Mutations in a minibinder against a Pseudonocardiaceae Roadblock/LAMTOR2 domain-containing protein

Target, a Roadblock/LAMTOR2 domain-containing protein from Pseudonocardiaceae (possibly a single domain of it): MDYDALAAELRALRENVPGITDTLIAASDGIPIIGDVVRNVDPAHISALAAADHGIARQAAEVMGLGGLSQTVVFGSEGYLAVYAINRMSLMVVLGDKGLNLGRLLHESRAVIDRVGAILTPLAQRPPNERNDPAGARGEDTLDRPESVTNSLAGRH

Starting minibinder: GAEEVEKRIAEIMLKLGFKEKDINTFLNTLRAKFIFVDVEYDKEKDELTIWLKMADPSKSVSPDTKERLRLFMGWLFQDIKTKIRLVFLQ

In silico complex, binder last:
């Protein structure tokens, strides 16, 4: 996984669209994947809420015959929550303050979603890794944290 | 119970140098889908093992969910060398 490329896309979106406060890529089942400037909100909570919002909106679009859901926007008195479908399994989540330029966000997000989707495609389309891990012998699954994160992402000083 | 295991996980992670904010995000994410069963730290391997089972017993952990969790932990704990191993029980 190329965390640097994902982080760069999220940072660039935030820098190009006035009013964005936080950006995050989350799984459609509510697991956060990577965030940029998630200051005052727990990524776990944002991701869970975005997935629920997306799921309800997707069902509404289906029942009402609106086609495939592409995005939702929650308009609050003090800000915005925008949730974009990247692909079947991933969401881009954008929080904005009252100054969020929604028109600019709509314009800039299209290319970002395409580029992020391309970066995530190996995740979604990668053949399932064979499970040659001895710990899986009894039908149980195991998961380890990626080793390389400390060098590539921690290059932040 | 599960709450006591969760508290043990947080305490161990704090002693190992994980940031409290990141621990909270980690545990909040896992609690949404899993029940904490047990935890063990292997000092020799510098490896934290957490045993989990699905909160919804009718479901199993998909390969996609495991990959998403792997990416999440890699991002969240980018500054920590301690290995985290999740074991999914049925």

Nothing was measured experimentally; all structures and effects on binding were predicted by a model.

1. L89F+Q90M was predicted to be inconsequential, and the starting design remained the current lead. Neither of these C-terminal binder residues had held a steady contact. Phe89 only grazed target Thr142 and Arg145, and Met90 found no partner, so the added hydrophobic surface went largely unused. The binder shifted, and its Arg68 left target Met89.

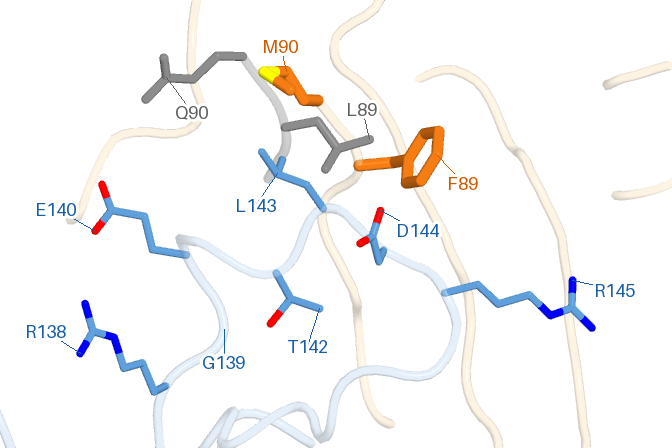
L89F+Q90M near target Arg138 to Glu140 and Thr142 to Arg145, with old side chains gray, new ones orange and target residues blue. Dashes in these pictures mark polar contacts in a single prediction; the discussion ignores those that don't recur across predictions.

2. With V61N+L69D in place, the target was predicted to be engaged far worse than by the current lead. Binder Val61, in a loop, had made no steady contact, whereas Leu69 in helix 3 had packed against target Ile31. No reliable pose emerged for the variant. Placing a carboxylate against a hydrocarbon side chain plausibly carried a desolvation cost, although V61N may also have contributed.

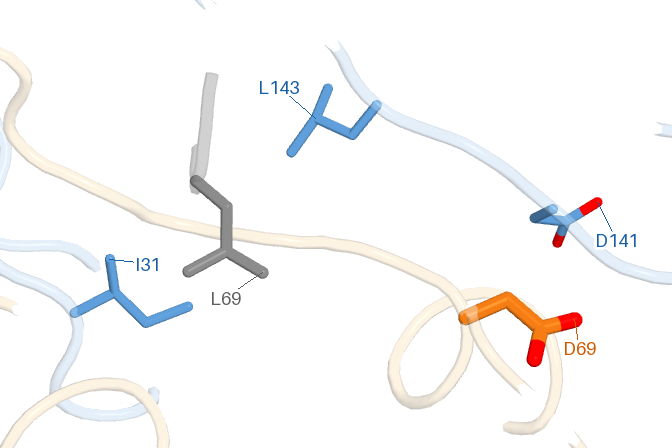
L69D overlaid on the earlier pose, with target Ile31, Asp141 and Leu143.

3. F77Y+R85K made predicted binding weaker. At a previously unengaged helix 3 position, binder Tyr77 packed on target Arg145 and made a backbone hydrogen bond with it. In strand 3, Lys85 rested on target Thr142, which Arg85 had only brushed, and binder Arg70 gained a hydrogen bond to the backbone of target Asp144. These added contacts did not explain the decline.

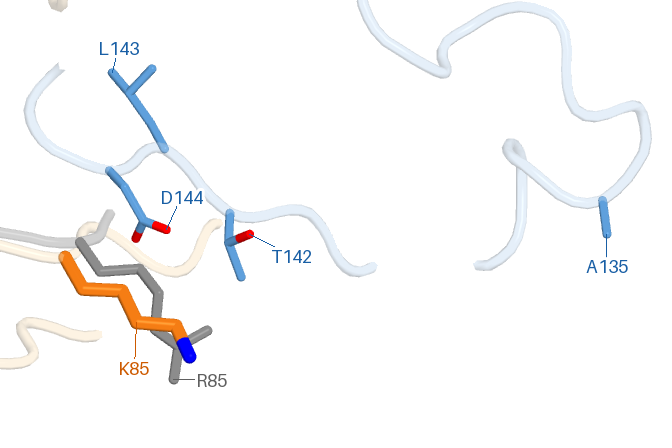
R85K with target Ala135 and Thr142 to Asp144.

4. T25S+N28Q+E67A gave what was likely a poorer binder than the current lead, according to the model. In helix 2, Ser25 preserved the hydrogen bond to target Asp42 and the packing on Pro43. The longer Gln28 lost the bond that Asn28 had made to Asp42 and lay against target Ala44 instead. In helix 3, Ala67 gave up packing on target Leu123. As the pose moved, binder Arg68 and Leu71 also lost packing, which apparently outweighed new contacts from Trp75 to target Gly35 and Val38.

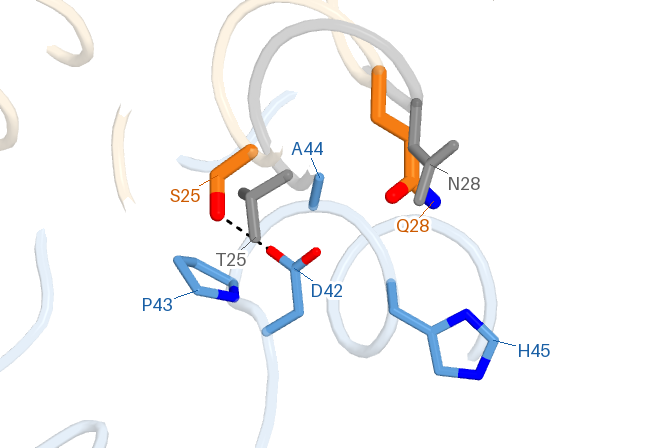
T25S+N28Q with target Asp42, Pro43, Ala44 and His45.

5. As a result of D22N+G74R+D79G, predicted affinity was gained, and this design became the current lead. Gly74 in helix 3 had scarcely reached target Tyr3, whereas Arg74 packed against it, as suits a long side chain beside an aromatic ring. Binder positions 22 and 79 had no steady contacts before or after, but removing two carboxylates may have helped against an acidic target. In the shifted pose, binder Lys21 and Trp75 gained hydrogen bonds to the backbone of target Arg39 and Gly35, respectively, while Leu71 lost its backbone bond to Tyr3. No mutation could be credited alone.

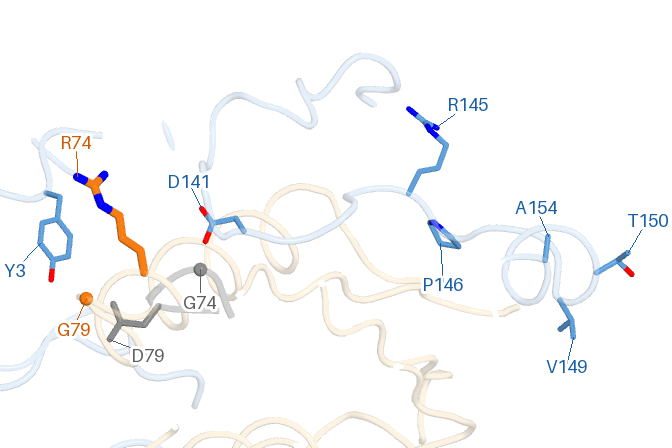
G74R+D79G with target Tyr3, Asp141, Arg145, Pro146 and Val149.

6. K21A+K33E was predicted to be strongly detrimental. Both mutations lay in helix 2. Ala21 lost the contacts that Lys21 had made with target Arg39. Lys33 had formed a salt bridge with target Asp29 and packed on Ile31, whereas Glu33 put a negative charge close to Asp29, making repulsion a likely cause. The binder moved, its Arg68 traded target Ile31 for Ile33, and a new salt bridge from Lys66 to target Asp141 did not compensate.

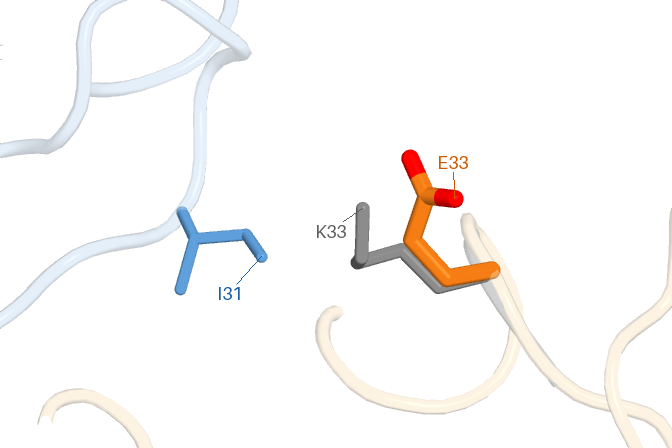
K33E near target Ile31, with the old binder overlaid on the new pose.

7. With L71R+Q78N, modelled engagement of the target was far worse than for the current lead. Leu71 in helix 3 had packed against target Met1 and Ile33. Arg71 kept Met1 and made a backbone hydrogen bond to target Tyr3 but lost Ile33, suggesting that a charged side chain fitted this hydrophobic patch poorly. Asn78, in the following loop, lost only a marginal contact with Tyr3. The shift also cost binder Lys21 and Trp75 their hydrogen bonds to the target backbone, and Glu67 its packing on target Leu123.

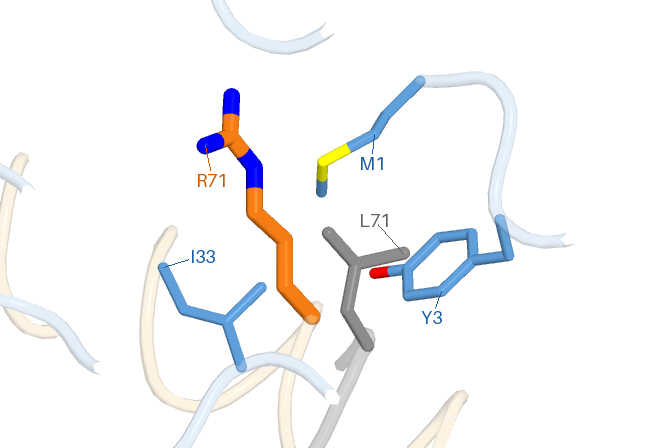
L71R with target Met1, Tyr3 and Ile33.

8. W51Q+M73E weakened predicted binding. Trp51 in strand 2 had packed on target Leu153, and Gln51 made no steady contact. In helix 3, Glu73 gained packing and a salt bridge with target Arg145, where Met73 had had no partner, and the repositioned binder brought Lys33 against target Asp29. Losing the large aromatic side chain may have cost more than the ion pair returned, though the two mutations were not separated.

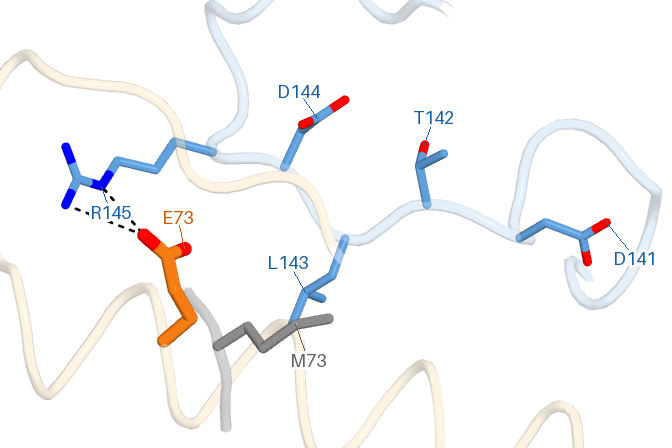
M73E with target Asp141 to Arg145.

9. A32N+Q78R+I80T yielded a binder predicted to be on par with the current lead. Asn32 in helix 2 just reached target Ala48. In the loop after helix 3, Arg78 lost the faint contact of Gln78 with target Tyr3, and position 80 remained unengaged. The pose shifted, but these peripheral positions appeared to matter little, and the lead was kept.

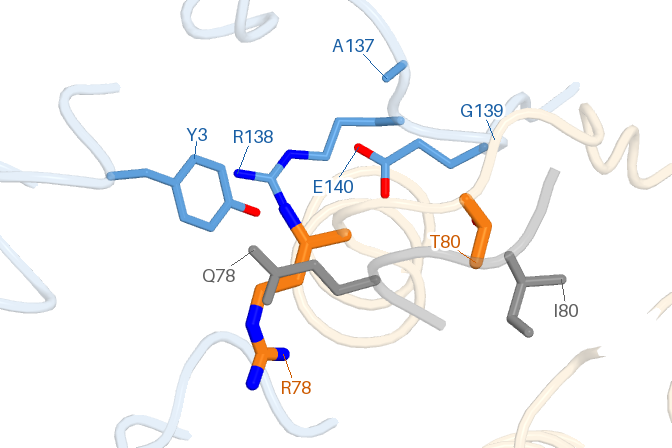
Q78R+I80T with target Tyr3 and Ala137 to Glu140.

10. R68S+Q78R brought a gain in predicted affinity, and this design became the current lead. Arg68 in helix 3 had packed on target Ala27, Ile31 and Met89 and formed a salt bridge with Asp29. The much smaller Ser68 hydrogen-bonded to Asp29 and still packed on Ile31, perhaps letting the helix settle more comfortably. In the new pose, binder Lys33 exchanged its salt bridge with Asp29 for packing and a hydrogen bond to that residue's backbone. Binder Lys21 switched from target Arg39 to Asn40, and Trp75 lost its bond to target Gly35. Arg78 again had no steady partner, which together with design 9 pointed to R68S without isolating it.

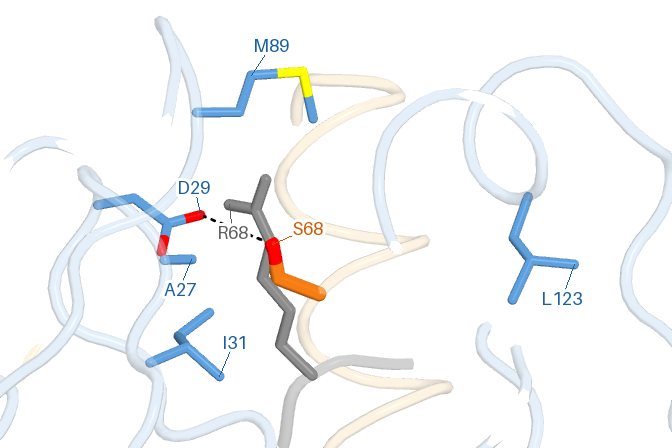
R68S with target Ala27, Asp29, Ile31, Met89 and Leu123.

11. K21S+K66R+Q90N was judged neutral by the model. Ser21 lost the hydrogen bond to target Asn40, Arg66 in helix 3 lost the packing and salt bridge that Lys66 had made with target Asp141, and Asn90 lost a slight contact with target Leu143. The binder shifted, and these interactions appeared dispensable. Tolerance of a short residue at position 21 also supported K33E as the main liability in design 6.

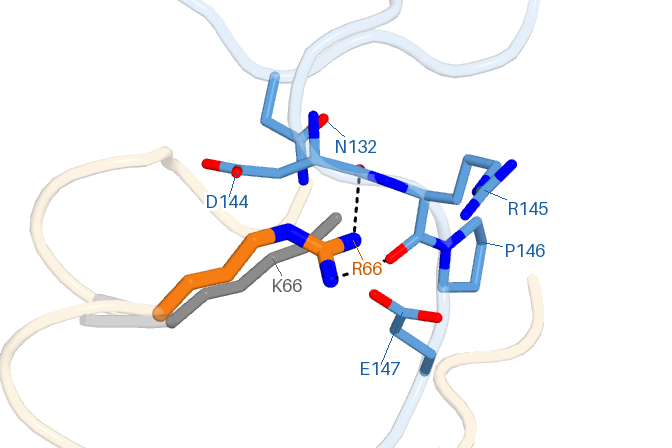
K66R near target Asn132 and Asp144 to Glu147, with the old binder overlaid on the new pose.

12. With K66R+V87I in place, the target was predicted to be engaged about as well as by the current lead. Binder Arg66 left target Asp141 and only skimmed Arg131, Asn132 and Thr142. In strand 3, Ile87 lost the packing of Val87 on target Thr142, and the changed pose broke the bond from binder Lys21 to target Asn40. None of these contacts seemed essential.

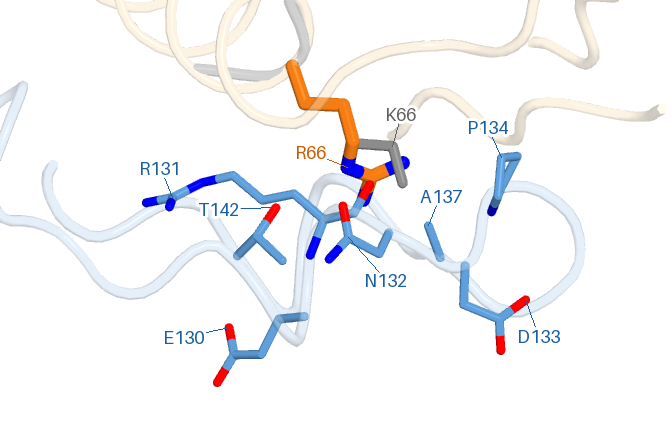
K66R near target Glu130 to Pro134, Ala137 and Thr142, with the old binder overlaid on the new pose.

13. K66R+V87I+Q90N left predicted binding essentially unchanged. Here binder Arg66 formed salt bridges with both Asp133 and Asp141 of the target. Ile87 packed on target Glu140 in place of Thr142, Asn90 hydrogen-bonded to the backbone of target Ala137, and binder Met73 reached target Leu143 in the shifted pose. Such different contacts from nearly the same sequence as design 12 suggested that this target segment was only loosely positioned.

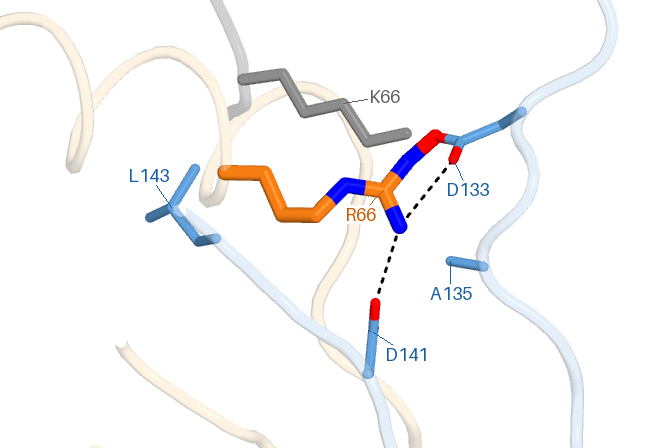
K66R with target Asp133, Ala135, Asp141 and Leu143.

14. K81P+V87I produced a binder expected to match the current lead. Pro81 replaced an unengaged loop lysine and lightly touched target Arg145. The pose moved, and Ile87 merely brushed target Glu140 to Thr142, where Val87 had packed on Thr142. The extra carbon at position 87 offered no evident advantage.

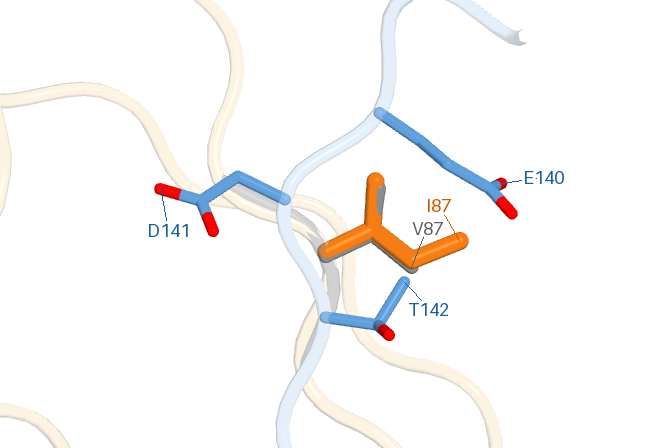
V87I near target Glu140, Asp141 and Thr142, with the old binder overlaid on the new pose.

15. As a result of L69Q+R74E, much predicted affinity was lost. In helix 3, Gln69 abandoned target Ile31 for Leu143, while Glu74 still packed on target Tyr3 and added a hydrogen bond to it. The binder shifted, its Trp75 came away from target Gly35 and Pro43, and its Lys21 left Asn40. As in design 2, a polar replacement for Leu69 accompanied a large decline, suggesting that Ile31 needed a hydrophobic partner. The charge reversal at position 74 may have added to the loss.

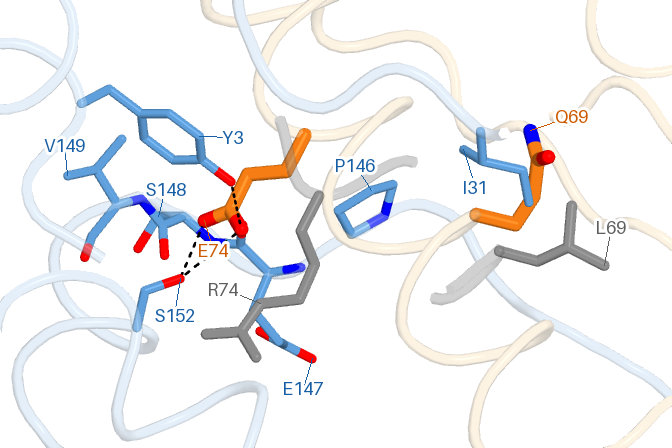
L69Q+R74E with target Tyr3, Ile31, Pro146 to Val149 and Ser152.

16. K21S+V87I had no appreciable predicted effect. Binder Ser21 again made no bond to target Asn40, and Ile87, having left target Thr142 as the pose shifted, only grazed Asp141. This agreed with designs 11 to 14, in which the same mutations had been tolerated.

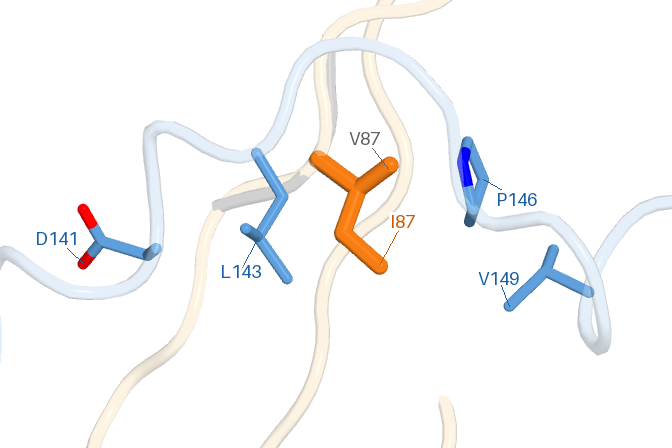
V87I near target Asp141, Leu143, Pro146 and Val149, with the old binder overlaid on the new pose.

17. With V39M+I80A+F88L, modelled engagement equalled that of the current lead. Binder positions 39, in strand 1, and 80 stayed clear of the target. Phe88 in strand 3 had packed along target Gly139 to Asp141 and shared a backbone hydrogen bond with Glu140, whereas Leu88 made only glancing contact with Asp141 to Leu143. Binder Lys21 also lost its bond to target Asn40 as the pose changed. The strand pairing thus seemed less important than its appearance suggested.

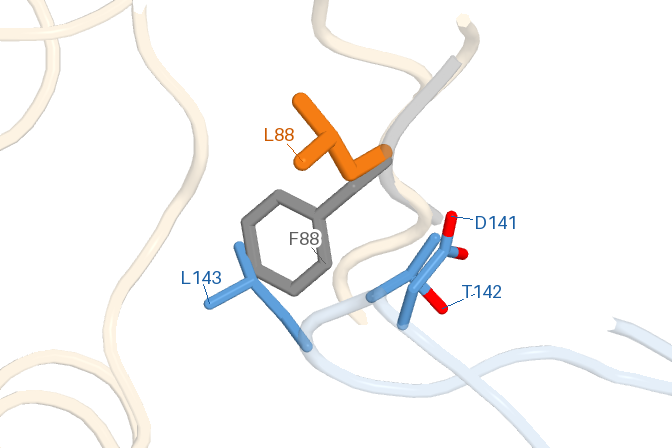
F88L near target Asp141, Thr142 and Leu143, with the old binder overlaid on the new pose.

18. K66R+I80T made no real difference to predicted binding. Binder Arg66 gave up the salt bridge to target Asp141 and hardly touched Thr142 and Asp144, while Thr80 remained unengaged. In the shifted pose, binder Glu40 packed on target Arg156 and Lys21 left target Asn40. Designs with Arg66 therefore fared alike whether or not it formed salt bridges.

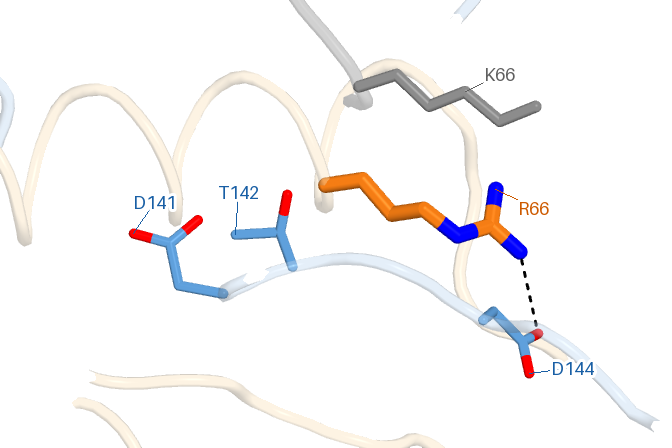
K66R with target Asp141, Thr142 and Asp144.

Design 10 was the best overall. It carried D22N+R68S+G74R+Q78R+D79G and was predicted to bind far better than the starting design, with a confidently modelled interface.

Final minibinder: GAEEVEKRIAEIMLKLGFKEKNINTFLNTLRAKFIFVDVEYDKEKDELTIWLKMADPSKSVSPDTKESLRLFMRWLFRGIKTKIRLVFLQ

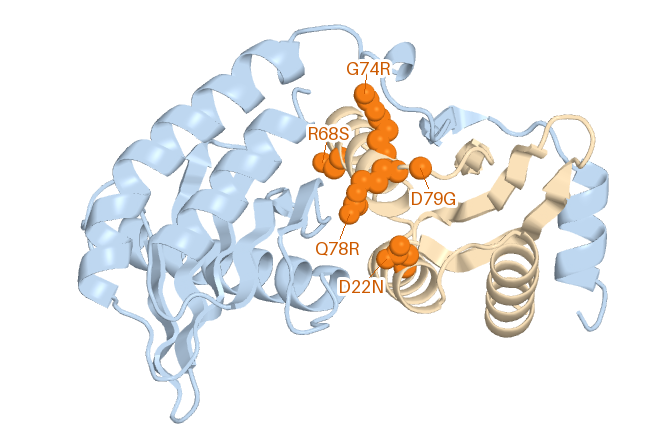
The final complex, with the target pale blue, the binder pale orange and side chains that differ from the start shown as orange spheres.

The predictions favored a hydrophobic center supplied mainly by helix 3. Binder Leu69 and Phe72, helped by Thr29 of helix 2, covered target Ile31 and Pro32. Leu71 lay against target Met1, and Trp75 spanned target Tyr3, Ile33 to Gly35 and Pro43, although Thr29, Phe72 and Trp75 were never varied. Around this center, the favored design offered hydrogen-bond donors to the target's aspartates: Thr25 and Asn28 for Asp42, and Thr65 and a compact Ser68 for Asp29, with Lys33 alongside. It also placed a long Arg74 against target Tyr3 and kept the aromatic Trp51 against the target's C-terminal region.

The predictions disfavored designs with polar or charged residues at binder positions 69 and 71, acidic residues at 33 and 74, or, less severely, Gln at 28 or 51, though each was tested only alongside other mutations. The changes tried at binder positions 66, 80, 81 and 87 to 90, like Ser at 21, were tolerated, and extra contacts with target Asp133 to Arg145 did not by themselves improve predicted binding.